The target was acetolactate synthase from Marivivens, possibly a single domain of it, and the binder was a nanobody. The site comprised a stretch of β-strands and neighbouring loops, mixing hydrophobic and charged side chains.

Target: MPSGLSVTLHEVIAEEGLTRFRFIAPAIADLDYADVSADIATLCETVAIPSLDEGVEQVVISLSAEIVPFGETAPEITQFFDPFVIEDGRCMWEPF

Starting nanobody: QVQLVESGGGLVQAGGSLRLSCAASGFTLSNGAVWWYRQAPGKEREWVAAIIISSGSTWYADSVKGRFTISRDNAKNTVYLQMNSLKPEDTAVYYCNVQPLGGGEKVSEYWGQGTQVTVSA

Folding the sequences together gives this model.
Amino acid sequence: MPSGLSVTLHEVIAEEGLTRFRFIAPAIADLDYADVSADIATLCETVAIPSLDEGVEQVVISLSAEIVPFGETAPEITQFFDPFVIEDGRCMWEPF
Amino acid sequence: QVQLVESGGGLVQAGGSLRLSCAASGFTLSNGAVWWYRQAPGKEREWVAAIIISSGSTWYADSVKGRFTISRDNAKNTVYLQMNSLKPEDTAVYYCNVQPLGGGEKVSEYWGQGTQVTVSA
């Protein structure tokens, strides 16, 4: 990873037109978004893009310091999320 | 305490309308993406609509496009889901989810407890 972060793909959730790639990275507990934003974009391009089913137009990449089951709130666990729109086989970060 | 609270659910006949609310307390939605999900009995939870609070950009699942509208009221720290032309297939518990986007103070997601929507034939 660009930051040297160690990440493990924990879960892929395929939804209608959207796929979530959920990673575990324990070291982020001590980091800010600015420290890992390039890593998240890299994961979209290198892990998500090759794995996408046809017709998927959106990807959400998440990093979590520990496993948090999807649909559960765990406010003490550090998490980062970035949504991407897929255009021409590339991850385009949506501005906020 | 930090909370998301959904409201506005209920029983409605097919073709009817409902407006759901997702109100945040204990934090400000300003740097987040807000998602509406729904879960029908025996099915996986699925997204239906999303909004980026800062930009107002919105996305919809194909099954609800043209019928549902997500919107925000930043002054009330609340996101709405206007559901029109409801079908029995829309019957589900509806959840709101906040995913903090970069640069924010809060670094974890939150889920509400859900509100039941039942659409009768």

Residues were numbered sequentially along each chain, without an antibody numbering scheme. All structures and outcomes were model predictions, and none was tested experimentally. Each design was made from, and compared with, the best so far, termed the incumbent. Edited residues were always the binder's.

## Design 1

W59→H replaced a CDR2 tryptophan resting on target Q58, and V107→T a CDR3 valine that touched target F80 and paired backbones with Q79. Placed in the starting nanobody, they left predicted binding about where it was, and neither was kept. H59 hydrogen-bonded to the target F96 backbone, while T107 retained the pairing but lost F80, so gain and loss may have cancelled.

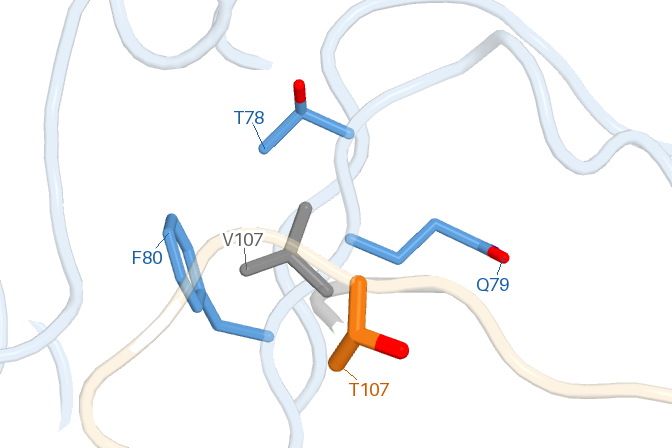
V107→T beside target T78, Q79 and F80, with the old side chain gray, the new one orange and target residues blue. In every panel, a dashed line is a polar contact in that particular model; the discussion ignores those that don't recur across predictions.

## Design 2

W59→T removed the same tryptophan, and Q99→E altered a CDR3 glutamine that hydrogen-bonded to target R20 and touched F81. Calculations indicated that the pair favored complex formation, making this the incumbent. E99 formed a salt bridge with R20, and T59 hydrogen-bonded to Q58 and touched target F96, as did binder A50. Charge pairing and a closer fit around F96 could each have contributed.

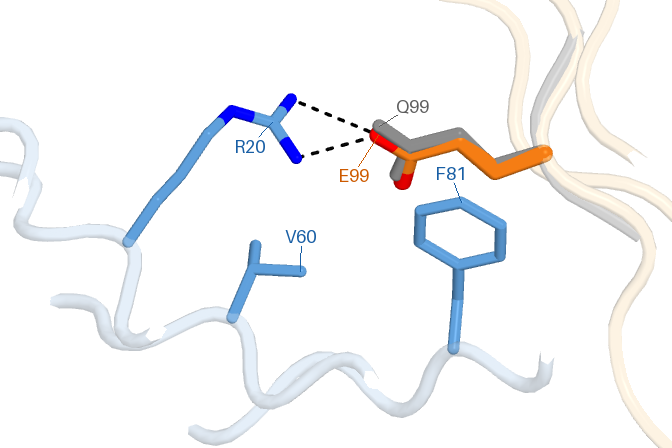
Q99→E with target R20, V60 and F81.

## Design 3

G102→V and E105→P changed CDR3, where the glycine grazed target Y33 and the glutamate had no stable partner. Checked in silico, they looked like a large downgrade. No reliable binding mode emerged. Both edits restrict the backbone and might have excluded a needed loop shape.

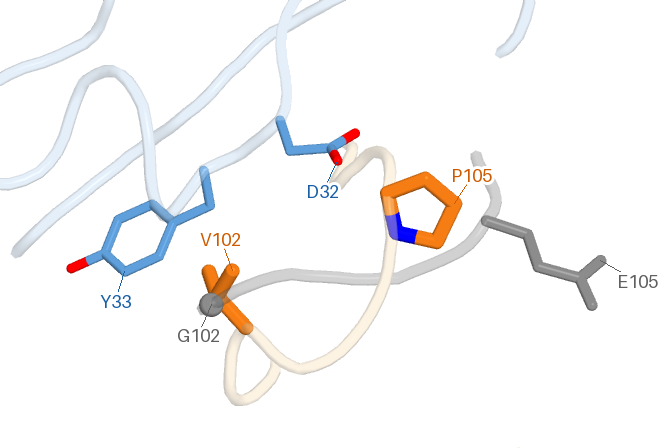
G102→V and E105→P near target D32 and Y33.

## Design 4

I52→L altered a CDR2 contact with target F96, and E99→M replaced the salt-bridge partner of target R20. With these edits, predicted affinity fell. M99 lay against V60 and F81, L52 left F96, and binder Y37 lost its hydrogen bond to target E15. Binder N97 now hydrogen-bonded to R20, probably a poor substitute for a countercharge.

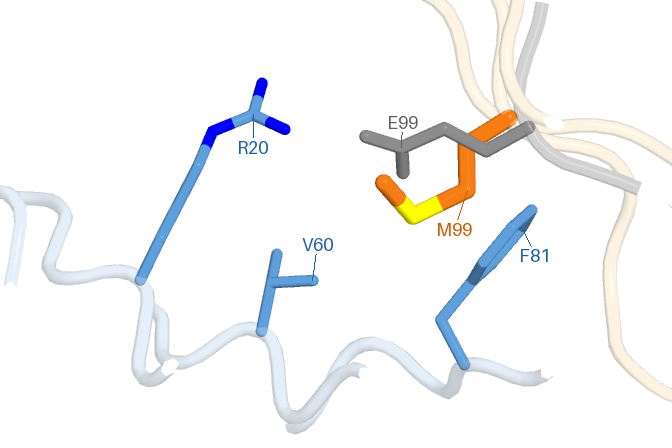
E99→M with target R20, V60 and F81.

## Design 5

G102→S changed the glycine near target Y33. E109→D shortened a CDR3 residue that formed a salt bridge with target R22, touched F81 and bonded through its backbone to Q79. This sequence was predicted to bind far more loosely, and its placement was uncertain. Aspartate may have lacked reach, or position 102 may have needed glycine.

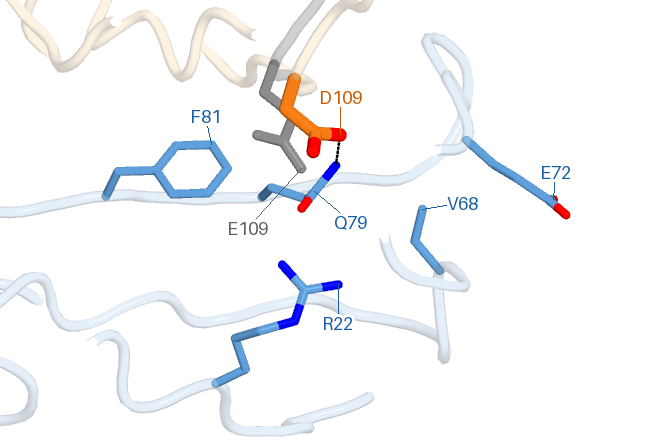
E109→D near target R22, Q79 and F81.

## Design 6

S57→E changed a CDR2 serine touching target F96, and Y110→R a CDR3 tyrosine lying against target T73 and P75. In the incumbent, they shifted predicted binding sharply for the worse, leaving no dependable complex. Both put charge at uncharged contacts, and arginine gave up a ring well suited to proline.

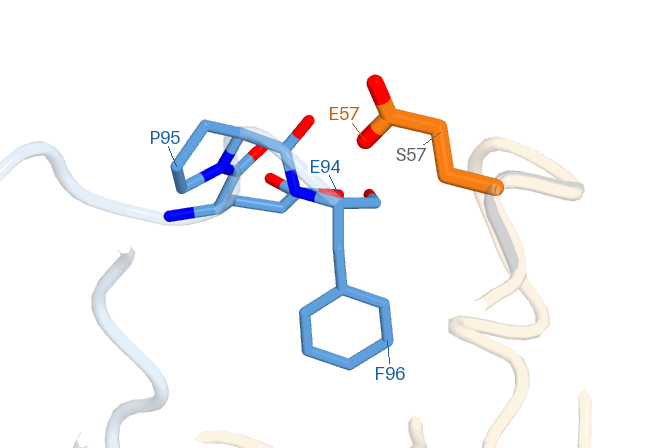
S57→E, laid onto the incumbent's pose, near target E94, P95 and F96.

## Design 7

S54→K replaced a CDR2 serine lacking a steady contact, and P100→V a CDR3 proline set against target F81. Calculations indicated that they disfavored complex formation. K54 touched target F96 and hydrogen-bonded to its backbone, but binder A50, I52 and S57 all lost F96, and V100 only brushed F81. The gains apparently did not repay these losses.

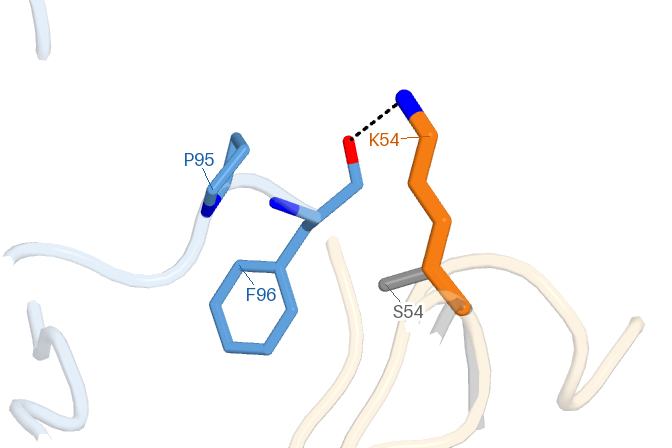
S54→K near target P95 and F96, with the old binder laid onto the new pose.

## Design 8

S57→G and T58→V altered residues that touched and skimmed target F96, respectively, while Y110→N removed the ring on target T73 and P75. In silico, the set looked like a severe downgrade. The complex could not be modelled reliably; lost contact surface at 57 or 110 was a plausible cause.

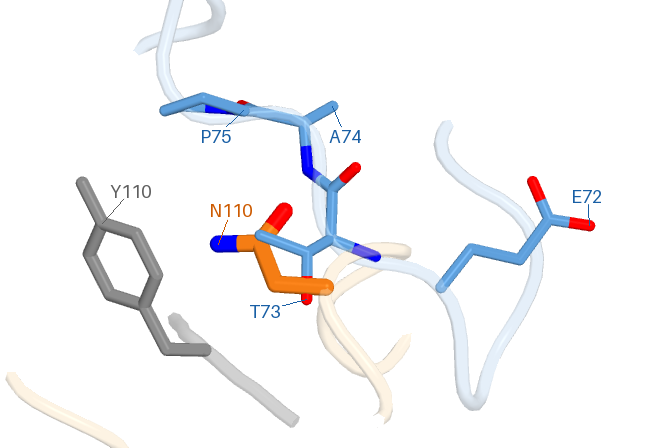
Y110→N, laid onto the incumbent's pose, near target T73 and P75.

## Design 9

S108→R changed a serine that touched target P75 and hydrogen-bonded to its backbone, and E109→M replaced the glutamate engaging target R22, Q79 and F81. Predicted affinity stayed about the same, and the incumbent stood. R108 preserved both P75 interactions and M109 kept F81, but the R22 salt bridge and the Q79 bonds from 107 and 109 disappeared. The contacts did not explain why this cost so little.

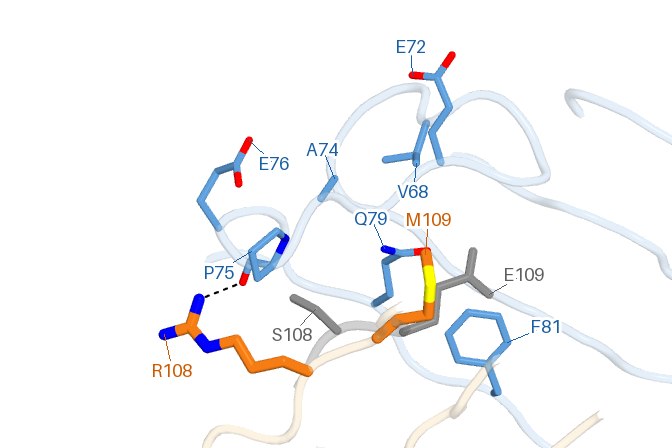
E109→M and S108→R with target P75, Q79 and F81.

## Design 10

I52→V trimmed a contact with target F96, K106→T replaced a residue with no consistent partner, and V107→I enlarged the one paired with target Q79. The sequence was predicted to bind more tightly and became the incumbent. V52 touched both P95 and F96, and I107 added E76 while keeping its pairing; T106 remained unengaged. The added packing plausibly outweighed a lost hydrogen bond from binder S108 to target P75.

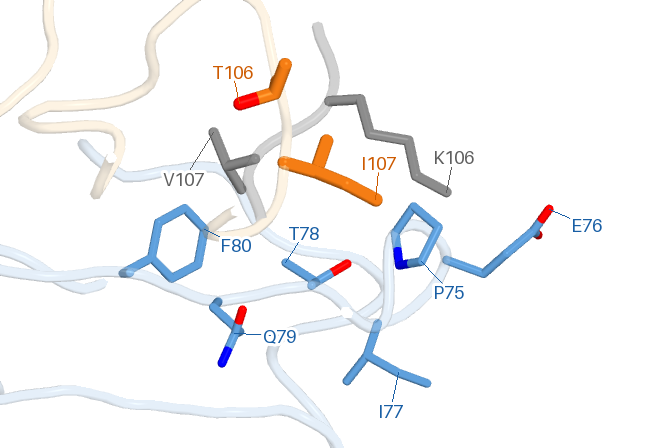
V107→I and K106→T along target P75 to F80.

## Design 11

W35→V shrank a CDR1 tryptophan spanning target L18, V60 and F96, and T59→Y enlarged the threonine contacting target Q58 and F96. Together they shifted predicted binding very unfavorably, with no credible docking arrangement. Since position 59 had accommodated rings before, loss of the broad W35 surface seemed the likelier cause.

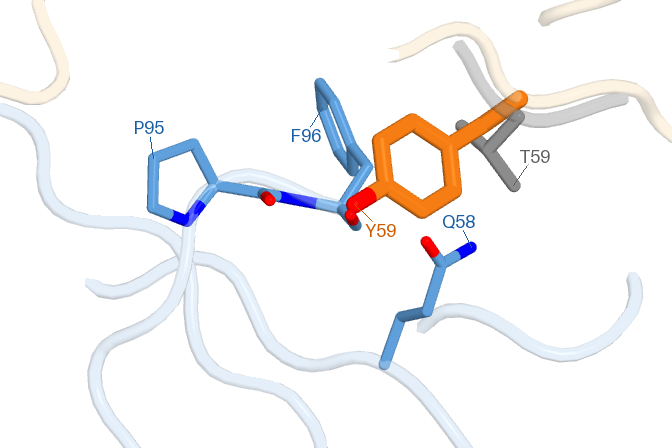
T59→Y, laid onto the incumbent's pose, near target Q58, P95 and F96.

## Design 12

E99→D shortened the partner of target R20, and E109→I changed the residue bonded to target Q79; both glutamates touched F81. Calculations indicated that the edits strongly disfavored complex formation. No trustworthy structure resulted. Aspartate may have fallen short of R20, or branched isoleucine may have fitted poorly where linear side chains had been tolerated.

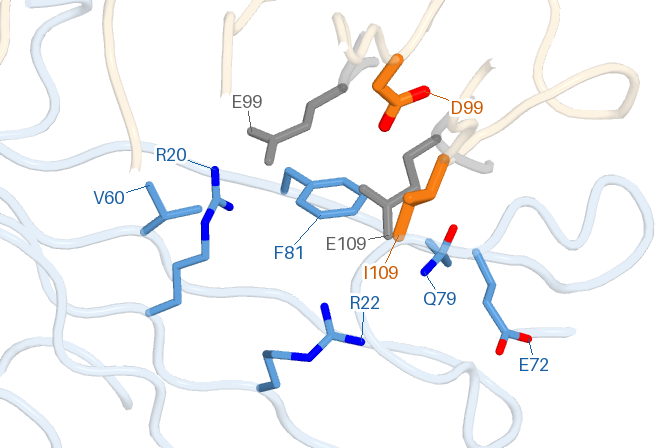
E109→I and E99→D, laid onto the incumbent's pose, near target R20, Q79 and F81.

## Design 13

V52→I restored isoleucine against target P95 and F96, and S57→A changed a serine now only grazing them. Checked in silico, this looked like an upgrade, and both edits were carried forward. I52 kept both contacts, A57 settled against F96, and binder E109 gained a hydrogen bond to target Q79. A less polar surface probably suited the phenylalanine.

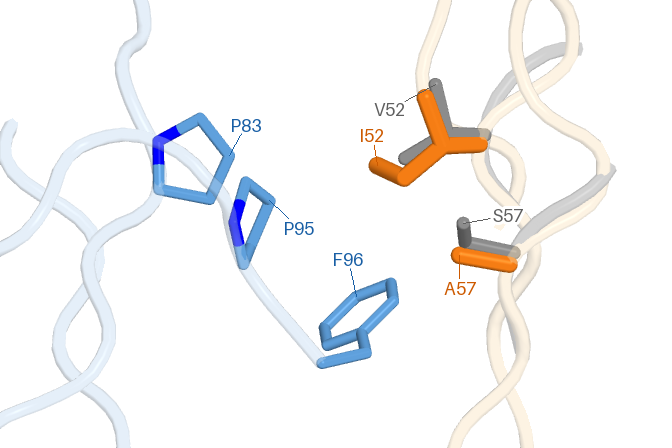
V52→I and S57→A with target P83, P95 and F96.

## Design 14

I51→V changed a residue in marginal contact with target F96, and P100→V again replaced the proline on target F81. Predicted affinity fell steeply, and the binding mode was unresolved. Both designs containing V100 had lost ground, suggesting that proline shaped CDR3 against F81, although neither isolated the edit.

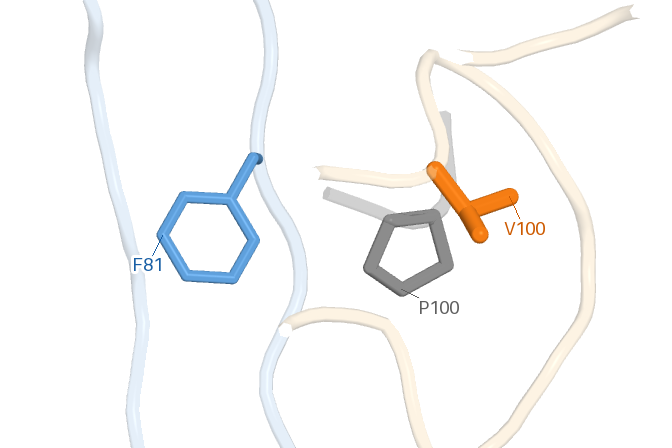
P100→V beside target F81.

## Design 15

G102→V replaced the glycine skirting target Y33, and T106→K a threonine without a steady contact. The sequence was predicted to bind much more loosely. V102 still only grazed Y33, and K106 hydrogen-bonded to the target A29 backbone, but binder I107 lost E76 and Q79, and E109 lost a bond to Q79. Because earlier incumbents had carried K106, the valine probably displaced the loop.

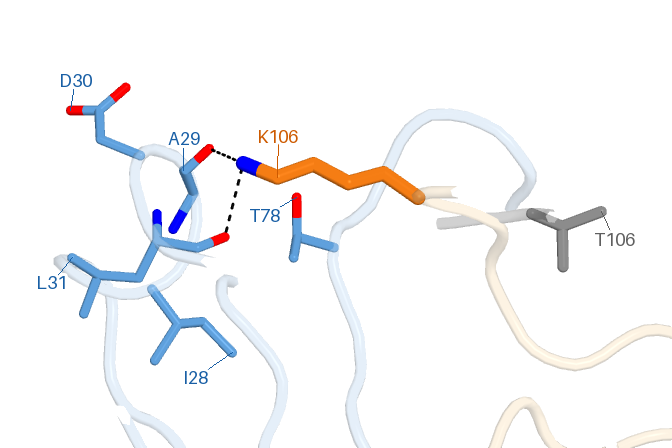
T106→K near target A29, D30 and L31, with the old binder laid onto the new pose.

## Design 16

G102→V, near target Y33, was combined with E105→P at an unengaged position and I107→V, which trimmed a residue touching target E76 and T78 and paired with Q79. In the incumbent, they shifted predicted binding heavily for the worse, and no convincing complex formed. Every design lacking G102 had now fared badly, consistent with a need for glycine's backbone freedom.

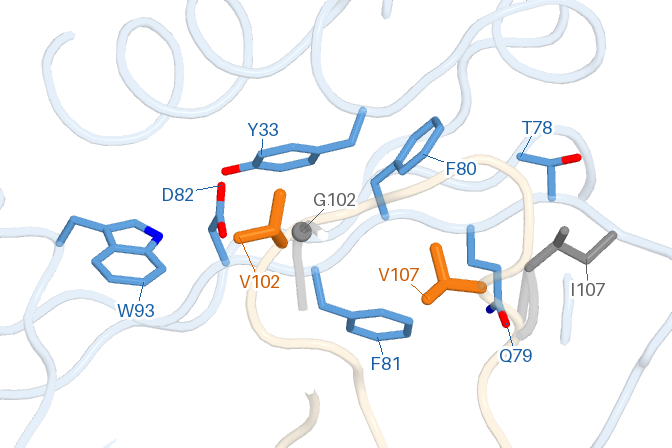
I107→V and G102→V, laid onto the incumbent's pose, near target Y33, T78 and Q79.

## Design 17

E105→P and T106→K changed two neighbours, neither in steady contact with the target. Calculations indicated that they favored complex formation, and the design became the incumbent. P105 nestled against target D30 and L31, while K106 touched E76 and bonded through its backbone to T78, although binder L101, I107 and S108 each lost a contact. Proline may have steadied the loop, and its tolerance here further implicated G102→V in the earlier losses.

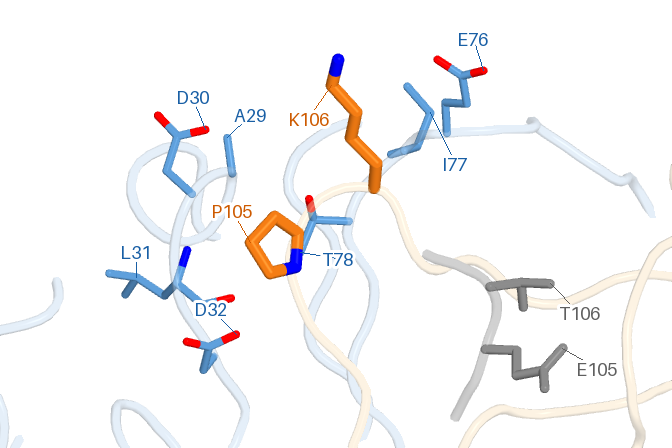
E105→P and T106→K with target D30, L31, E76 and T78, the old binder laid onto the new pose.

## Design 18

I51→V and T58→V changed residues at the fringe of target F96, and Y110→T replaced the tyrosine on target T73 and P75. In silico, they looked like a major downgrade, with no well-defined complex. All replacements of Y110 had fared similarly, suggesting that its ring mattered, though other edits always accompanied them.

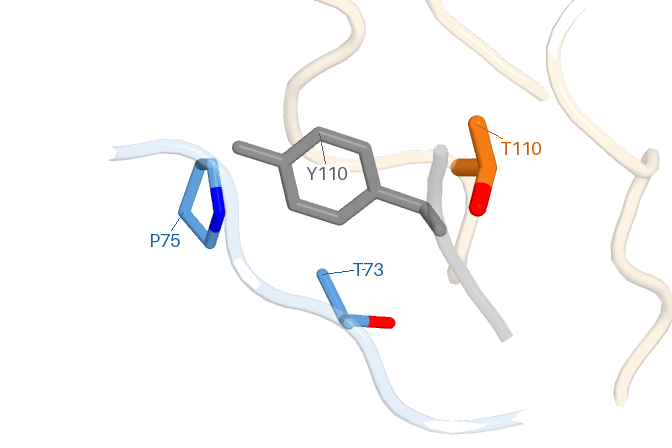
Y110→T beside target T73 and P75.

## What the predictions favored

Design 17 was the best overall and was predicted to bind far better than the start. It carried S57→A, W59→T, Q99→E, E105→P and V107→I.

Final nanobody: QVQLVESGGGLVQAGGSLRLSCAASGFTLSNGAVWWYRQAPGKEREWVAAIIISSGATTYADSVKGRFTISRDNAKNTVYLQMNSLKPEDTAVYYCNVEPLGGGPKISEYWGQGTQVTVSA

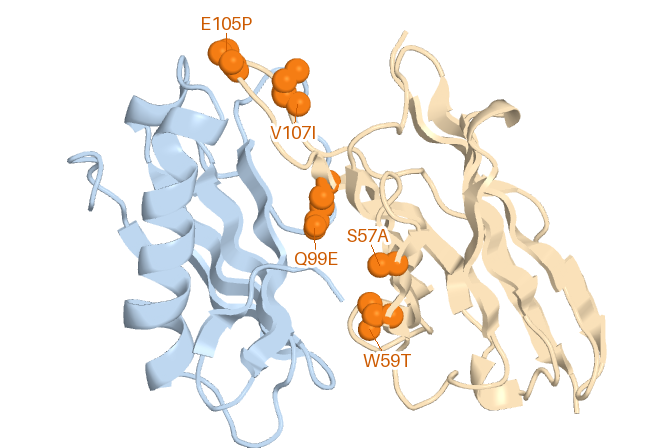
The final complex, with the target pale blue, the binder pale orange and side chains differing from the start as orange spheres.

The predictions favored a nonpolar cradle for target F96, built from binder W35, A50, I52 and A57, with T59 also bonding to target Q58. They favored glutamate at binder 99 opposite target R20, and P100 and an unbranched residue at 109 against F81. Binder K106, I107 and E109 made backbone bonds to target T78 and Q79, while P105 met D30 and L31.

Binder aromatics carried much of the remainder: Y110 on target T73 and P75, and the unvaried framework residues Y37, W47 and W111 on E15, L18 and F70.

The predictions argued against replacing binder G102, P100 or Y110, shrinking W35, shortening the glutamates at 99 and 109, removing the charge at 99, or placing charge beside target F96. Because edits always came in groups, these individual preferences remained inferences.